Designing a minibinder for a Bacteroidia acyl-CoA thioesterase

The target is an acyl-CoA thioesterase from Bacteroidia, or possibly one domain of it: MRKRKSLMDKAALVSRTNVRIRFSETDAMGIVWHGNYARFFEDGREAFGHEFGLDYMSVRNEGYTIPVVEMTCSYRKSLTFGEEITVVTGLVPCEAAKIQFEYAIYRASDNELMASGSTVQVFLDLEGQLQLVCPGFYQQWKRKWNII

The starting design is a 64-residue minibinder: NDERERRRLLLRLVDLVEEFEGNGSASEAIRALEEFLARVRAEGDPELVRIVEQALEQIKRAAQ

Predicted structure:
Amino acid sequence: MRKRKSLMDKAALVSRTNVRIRFSETDAMGIVWHGNYARFFEDGREAFGHEFGLDYMSVRNEGYTIPVVEMTCSYRKSLTFGEEITVVTGLVPCEAAKIQFEYAIYRASDNELMASGSTVQVFLDLEGQLQLVCPGFYQQWKRKWNII
Amino acid sequence: NDERERRRLLLRLVDLVEEFEGNGSASEAIRALEEFLARVRAEGDPELVRIVEQALEQIKRAAQ
Repeated sequence: MRKRKSLMDKAALVSRTNVRIRFSETDAMGIVWHGNYARFFEDGREAFGHEFGLDYMSVRNEGYTIPVVEMTCSYRKSLTFGEEITVVTGLVPCEAAKIQFEYAIYRASDNELMASGSTVQVFLDLEGQLQLVCPGFYQQWKRKWNII
Repeated sequence: NDERERRRLLLRLVDLVEEFEGNGSASEAIRALEEFLARVRAEGDPELVRIVEQALEQIKRAAQ
């Protein structure tokens, strides 16, 4: 079994956002439950989307939704209630009709890498049909940001 | 679980179509999609069956 390597150094665009760990995101010991890392990644994607114009509502206004179809997470060190993290979200360019994101989660107090991961999203139209070719708006968006 | 497998198959479809368009091996793409279609039919997900059938038709049409 091969350990997954991060693709963040291949990212064309990067966004950073700070998130404070909530009590509801921790277990009885005050340690972040592993399932809540998906929420941190979502916070990163939302910040990325707002910064670069690829948020869910902007994509929906173009006639598409972009569900997550794959997620990975590597947990290096535990996060606890009350800590602040920086979620770094990088878009890795690809030719296929998908959006590949890489994530790095740093503890804000000492910049320690606490977790990393990835998501992949695909395009569905508003009738739910999978798009096998990159939508035209996404190609234009990539050109706008000099990704292609 | 069935939803996780469904999402993985959607991703495989997207990647397979890109590989065909990049490398031009319609025969390999058709073969792979037919294997996916057989598995998807066995799982009983009719929406995914339609999606894979559409991908297969797209590749077959492009190969003519």

Every structure and binding outcome described here is computed, not measured.

The first step, Leu11Glu/Leu13Thr/Asp15Arg, is predicted to impair binding, so the starting design remains the incumbent, the best so far. All three edits fall in the binder's first helix, where Leu11 packs against the target's Glu70 and Val120, Leu13 touches its Leu130, and Asp15 forms a salt bridge with its Lys98. The variant has no reliable pose, but the chemistry suggests trouble: Glu11 would bring like charge toward Glu70, as Arg15 would toward Lys98.

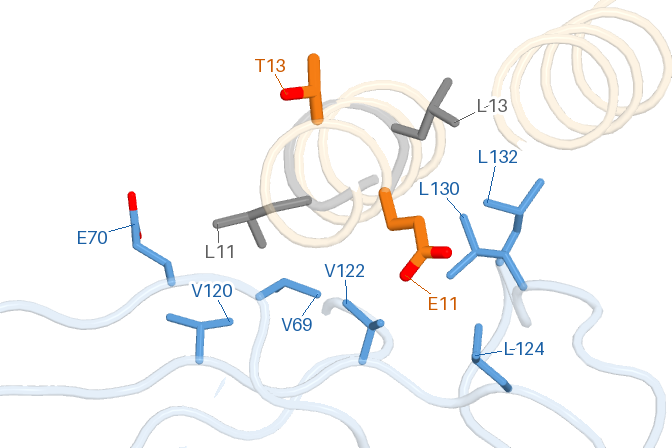
Leu11Glu and Leu13Thr laid onto the earlier pose near target Glu70, Val120 and Leu130, with old side chains in gray, new ones in orange and target residues in blue. Throughout, dashed lines are the polar contacts of just the one model drawn; the discussion ignores those that don't recur across predictions.

Next comes Arg7Thr, and the modelled interface deteriorates. The binder's Arg7 rests against Val69 on a target strand, and with threonine in its place the binder cannot be positioned with confidence. Arginine has a long hydrocarbon stem beneath its charge, and a short, branched side chain probably cannot reach as far.

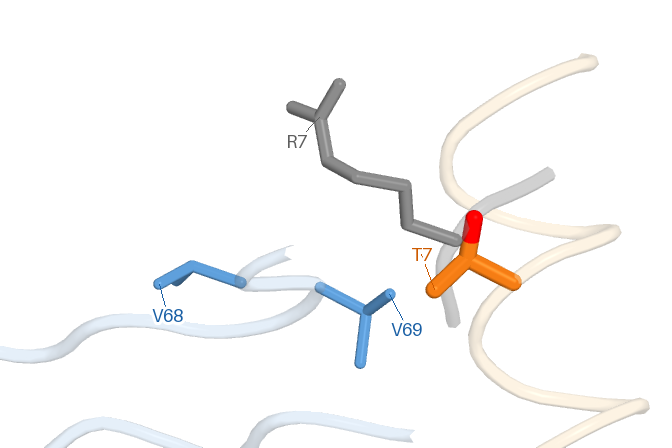
Arg7Thr beside the target's Val68 and Val69.

Arg7Leu/Leu11Glu/Asp15Gly/Ile51Met is predicted to impair binding, again leaving the pose uncertain. It disturbs the binder's contacts with Val69, Glu70, Val120 and Lys98 on the target, along with the packing of Ile51, in the third helix, against target Leu130. Glu11 repeats the possible charge conflict and glycine tends to loosen a helix, but no single edit can be blamed.

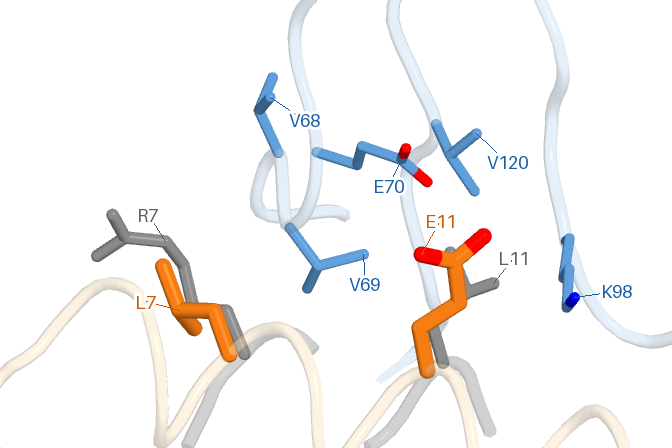
Leu11Glu and Arg7Leu near the target's Val69, Glu70 and Val120.

With Glu35Asp, the modelled interface improves greatly, and this design becomes the incumbent. Position 35, in the binder's second helix, makes no lasting target contact in either form. Elsewhere, binder Leu10 gains target Val122, Val14 trades Ala96 for Lys98, and Gln58 gains a hydrogen bond to the backbone of Leu130. Binder Leu11 loses Val120, and Glu18 loses Glu95. The effect appears indirect, and the contacts do not reveal how so small an edit produces it.

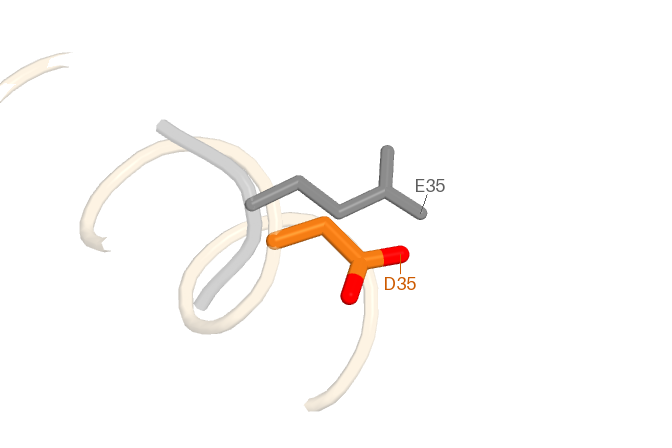
Glu35Asp with the two binders superimposed and no target residue close enough to draw.

Ala55Gly is predicted to impair binding. This position in the binder's third helix only grazes target Leu132, with or without its methyl group. Binder Leu33 and Ile51 pick up contacts with the target's Leu132 and Leu130 respectively, while Leu10 loses Val122. Removing the methyl may let the helices settle differently, at a cost in this particular sequence.

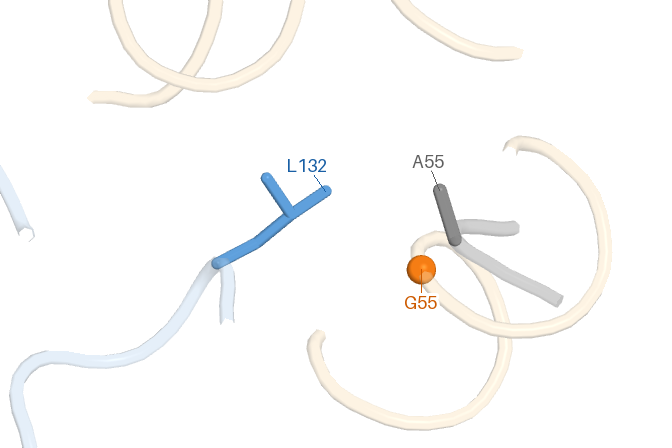
Ala55Gly next to the target's Leu132.

Under Leu11Pro/Leu13Ile/Ala55Ile/Gln58Trp, the modelled interface deteriorates sharply, and no dependable pose emerges. Proline is likely to distort the first helix just where Leu11 meets the target's Val69 and Glu70. Tryptophan also replaces the amide with which binder Gln58 bonds to the backbone of target Leu130 and Leu132, while Ile55 adds bulk nearby. Any of these could contribute.

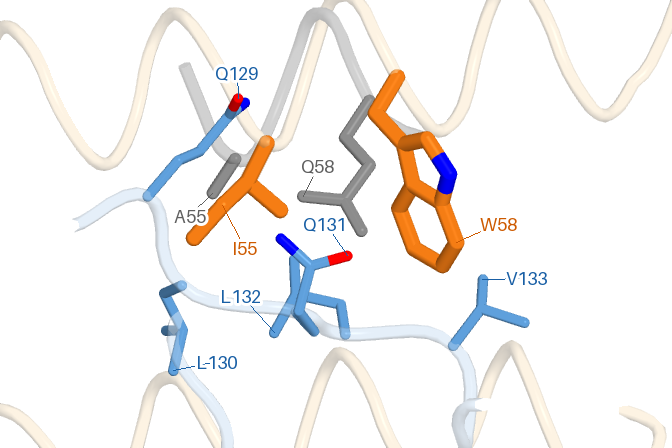
Gln58Trp and Ala55Ile laid onto the earlier pose, alongside target residues Gln129 through Val133.

Glu21Leu is predicted to impair binding severely. Glu21, in the loop after the binder's first helix, only brushes target Glu95, and the leucine finds no consistent contact at all. Removing an acid from beside another acid might seem helpful, and the loss of so faint a contact does not explain the size of the drop.

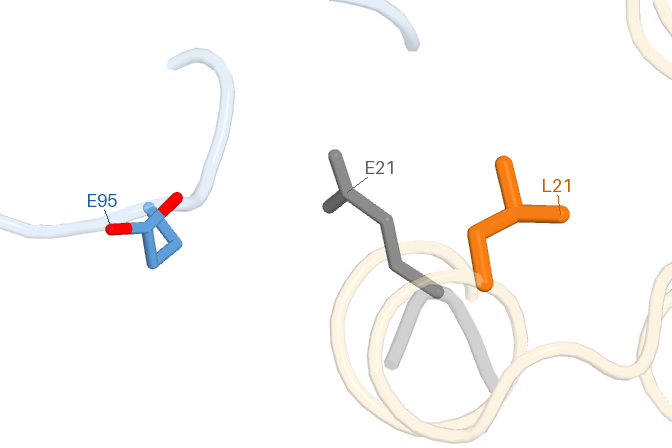
Glu21Leu near the target's Glu95.

The modelled interface improves with Arg7Lys/Leu9Val/Leu10Met, and all three edits pass into the incumbent. Binder Lys7 keeps the packing against target Val69 and adds a hydrogen bond to the backbone of Val68, a job suited to a long stem tipped with a donor. Met10 retains Leu130 but gives up Val69 and Val122, while Val9 stays off the interface. Binder Val14 shifts from target Leu130 to Leu132, which Ala55 now packs against too. The new hydrogen bond is a plausible source of the gain, though it is not tested alone.

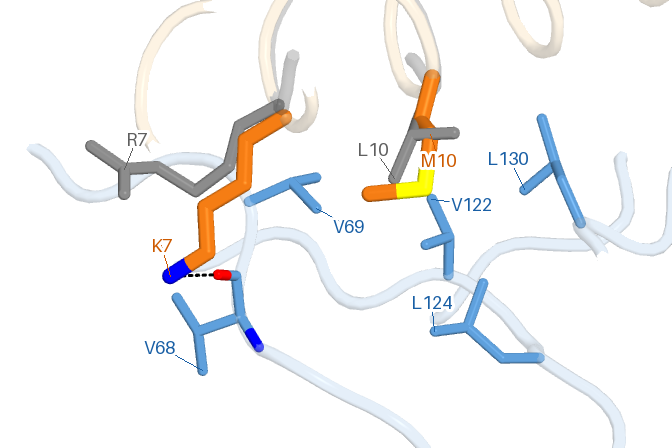
Leu10Met and Arg7Lys among the target's Val68, Val69, Val122 and Leu130.

Glu21Gln/Ala55Gly is predicted to improve binding, and the pair is carried forward. Where the binder's glutamate only skimmed the target's Glu95 and Ala96, glutamine hydrogen-bonds to the backbone of both and packs against Glu95. Its neutral amide can donate hydrogen bonds, which a charged carboxylate cannot. Gly55 loosens the contact with target Leu132, and binder Val14 loses that residue. Since Ala55Gly alone was unfavorable earlier, Gln21 is the likelier contributor, although the surrounding sequence has changed since then.

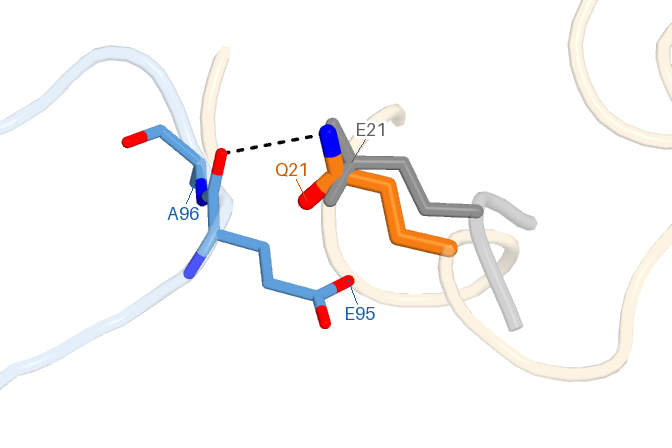
Glu21Gln at the target's Glu95 and Ala96.

The next step is Lys7Tyr/Gln21Ile/Gly55Phe/Gln58Val, and the modelled interface deteriorates badly. Binder Tyr7 still packs on target Val69, but Ile21 merely brushes Val133 and Val58 has no stable partner. The hydrogen bonds from all three positions to the target backbone disappear, as does the salt bridge that binder Glu18 has been making with Lys98. Phe55 adds packing against the target's Leu130 and Leu132, but extra nonpolar contact apparently cannot make up for the losses.

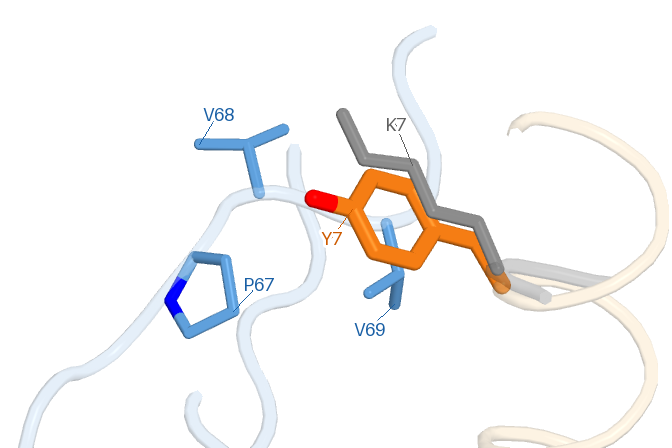
Lys7Tyr beside the target's Pro67, Val68 and Val69.

Glu3Arg/Asp15Leu/Leu16Ile/Gln21Leu is predicted to improve binding, giving a new incumbent. Binder positions 3 and 16 have no regular target contact before or after. Leu15 gives up the salt bridge with target Lys98 and hardly touches it, though binder Glu18 still pairs with that lysine. Leu21 exchanges the backbone hydrogen bonds for packing against the target's Glu95 and Ala96. The same leucine fared poorly when introduced alone, so either it depends on the surrounding sequence or the other edits outweigh its cost.

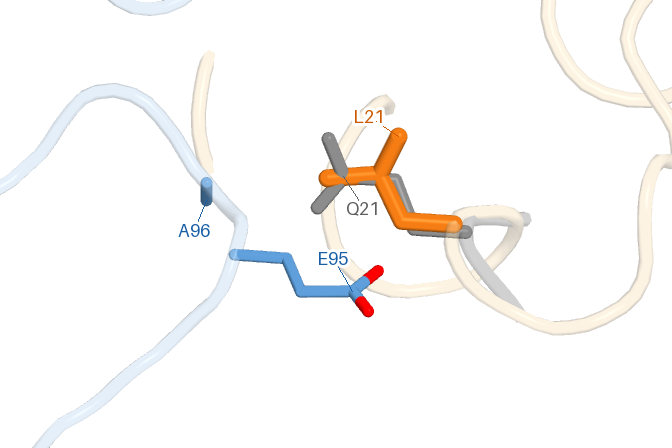
Gln21Leu against the target's Glu95 and Ala96.

With Leu15Phe/Glu18Phe/Leu21Thr, the modelled interface deteriorates markedly. Binder Phe18 keeps the contact with target Ala96 but cannot form a salt bridge with Lys98, and Phe15 does not engage the target. The shorter Thr21 loses Ala96 and scarcely reaches Glu95. With Asp15 already gone, Lys98 now has neither of its acidic partners, which may account for part of the decline.

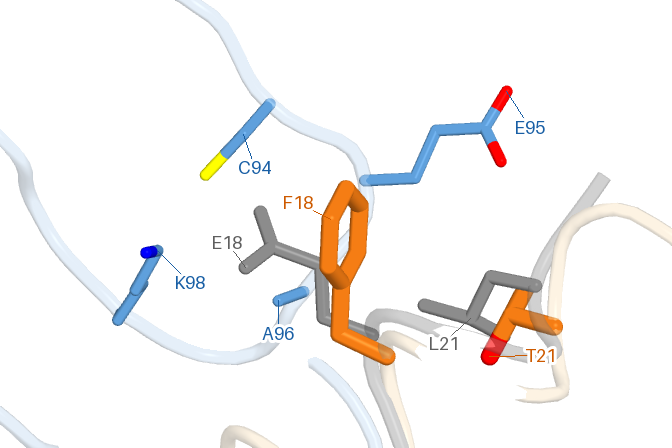
Glu18Phe and Leu21Thr near the target's Glu95, Ala96 and Lys98.

Leu15Phe/Leu21Arg/Gln54His/Ala62Ser is predicted to impair binding. This time binder Phe15 does pack against target Lys98. Arg21 touches Glu95 without forming the salt bridge its charge might suggest, and it loses Ala96. In the third helix, His54 preserves the packing on target Gln129, and Ser62 grazes Val133 as alanine did. The lost Ala96 contact is one possible cause, but these modest differences settle little.

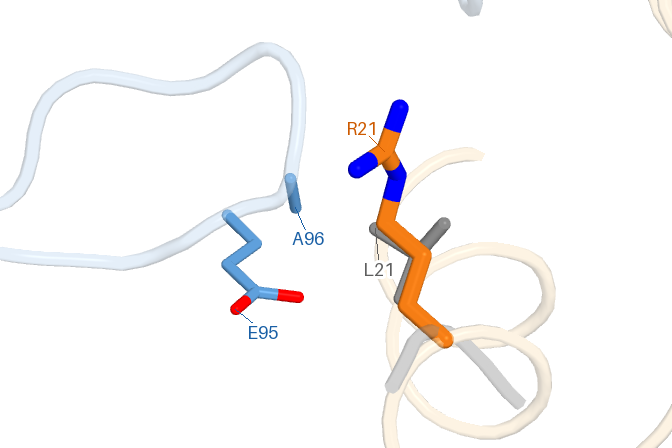
Leu21Arg near the target's Glu95 and Ala96.

Val14Pro/Glu18His follows, and the modelled interface deteriorates steeply, with no trustworthy placement of the binder. Both original residues address target Lys98, Val14 by packing and Glu18 through its charge, and Glu18 also touches Ala96. Proline lacks the backbone hydrogen a helix needs, and histidine has no negative charge to offer, so both the helix and the salt bridge are probably compromised.

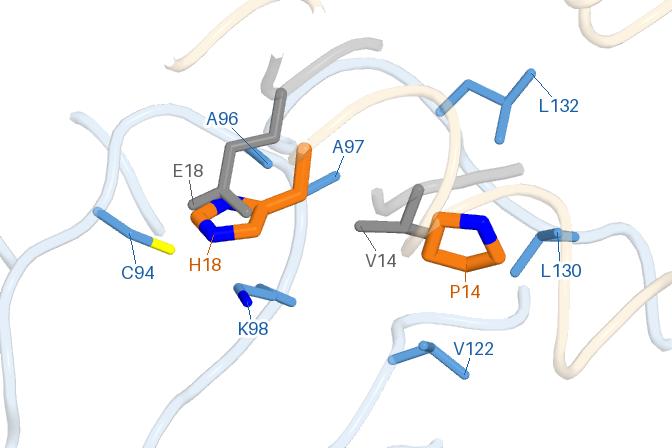
Val14Pro and Glu18His by the target's Ala96, Ala97 and Lys98.

Met10Val/Val14Gln/Leu21Asn/Gln54Trp is predicted to impair binding heavily. It alters four binder residues that pack against the target, at Leu130, Lys98, the Glu95 and Ala96 pair, and Gln129 respectively. One side chain shrinks, two turn polar and one becomes much bulkier. The resulting pose is too uncertain to show which matters most.

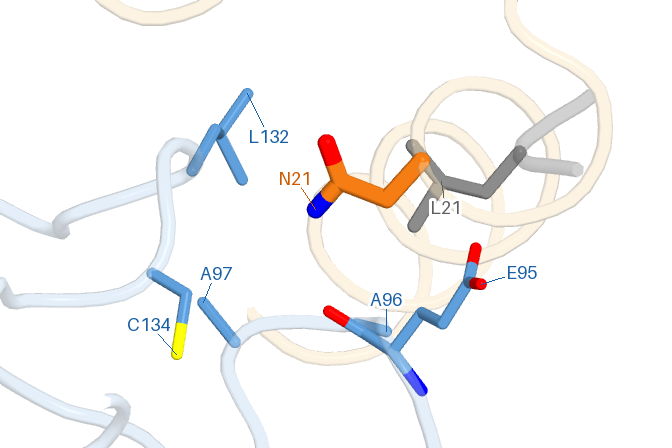
Leu21Asn laid onto the earlier pose near the target's Glu95, Ala96 and Ala97.

For Gly22Tyr/Gly55Phe/Gln58Trp/Ile59Leu, the modelled interface deteriorates drastically, and again no pose is convincing. Rings replace two binder glycines that lie close to target Glu95 and Leu132. Trp58 removes the amide that bonds to the backbone of Leu130 and Leu132, and Leu59 reshapes another contact with Leu132. Crowding along this target loop is a reasonable guess.

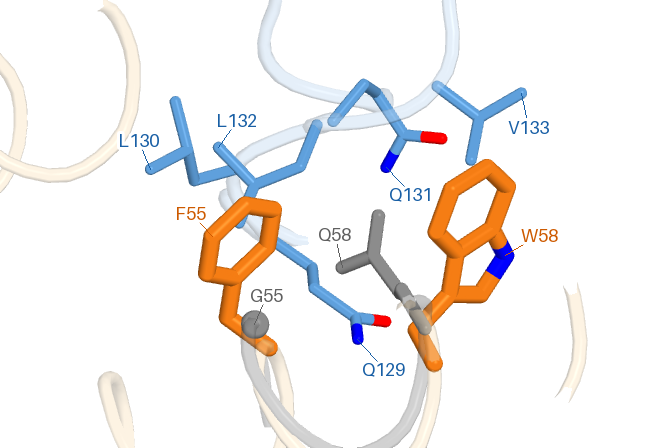
Gln58Trp and Gly55Phe laid onto the earlier pose beside the target's Leu130, Gln131 and Leu132.

Gln58His is predicted to impair binding. The binder's histidine keeps the hydrogen bond to the backbone of target Leu132 and gains packing against Gln131 and Val133, but loses the bond to Leu130. As a lone edit, it is informative: glutamine's flexible amide, which both donates and accepts, seems to suit this stretch of backbone better than a ring with more surface contact.

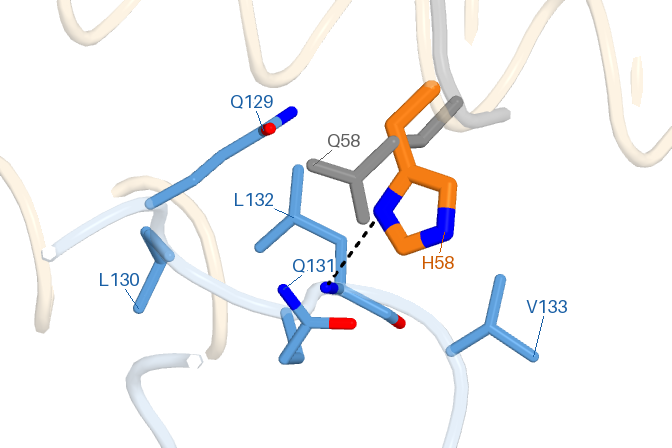
Gln58His along target residues Gln129 through Val133.

With Val14Gln/Leu21Phe/Ala62Phe, the modelled interface deteriorates substantially. Binder Gln14 leaves target Lys98, hydrogen-bonds to the backbone of Ala97 and Gln131, and packs against Val122 and Leu132. Phe62 packs on target Val133 and Met10 gains Leu124, while Phe21 loses the contacts with Glu95 and Ala96. That loss, or the cost of burying a polar group at position 14, may outweigh all the additions.

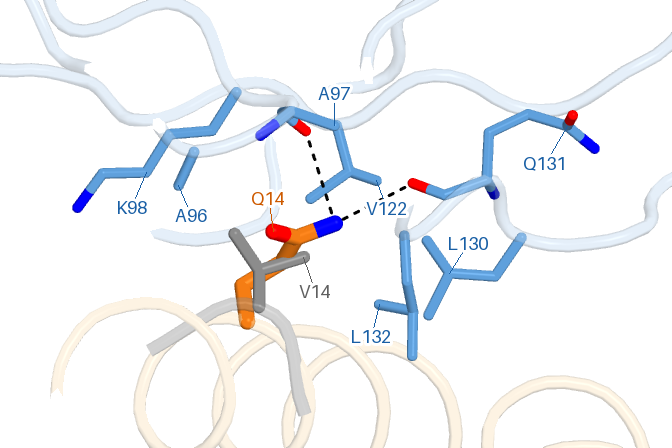
Val14Gln among the target's Ala97, Lys98, Val122, Gln131 and Leu132.

The best design overall is the incumbent established by Glu3Arg/Asp15Leu/Leu16Ile/Gln21Leu. Relative to the start it carries Glu3Arg/Arg7Lys/Leu9Val/Leu10Met/Asp15Leu/Leu16Ile/Glu21Leu/Glu35Asp/Ala55Gly, and it is predicted to bind far better, with a confidently modelled interface.

Its sequence is: NDRRERKRVMLRLVLIVEEFLGNGSASEAIRALEDFLARVRAEGDPELVRIVEQGLEQIKRAAQ

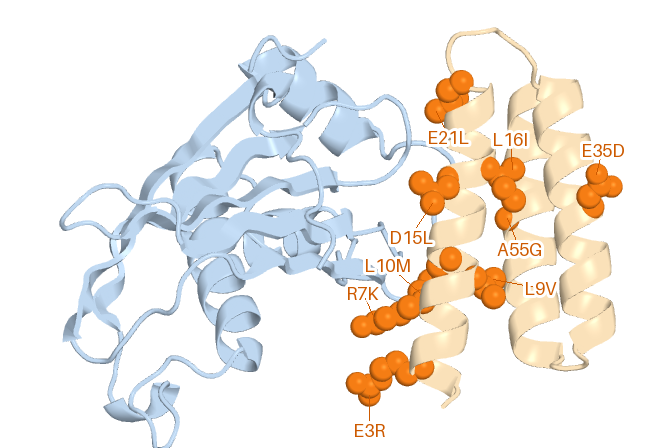
The whole final complex, with the target in pale blue, the binder in pale orange and side chains that differ from the start as orange spheres.

For this target, the predictions favor nonpolar packing from the binder's first and third helices, held in place by a few polar contacts. Binder Met10, Leu13, Val17 and Ile59 cover the target's Leu130 and Leu132. Leu11 lies against Val69, Glu70 and Val120, Val14 against Lys98, and Gln54 against Gln129. Among the polar positions, the favored choices are a long donor such as lysine at 7 for the backbone of target Val68, an acid at 18 for Lys98, and glutamine at 58 for the backbone of Leu130 and Leu132. Single edits support keeping length at 7 and glutamine at 58, whereas the other preferences rest on contacts and combined edits.

At binder position 21, the predictions favor a side chain that engages both Glu95 and Ala96 on the target, as glutamine does, or leucine in the right surroundings. They also favor Asp35, for reasons the contacts leave open. They disfavor designs with proline in the first helix, an acid at 11, glutamine at 14 or bulky residues at 55 and 58, and they give little reason to trade the backbone hydrogen bonds at 7 and 58 for more packing.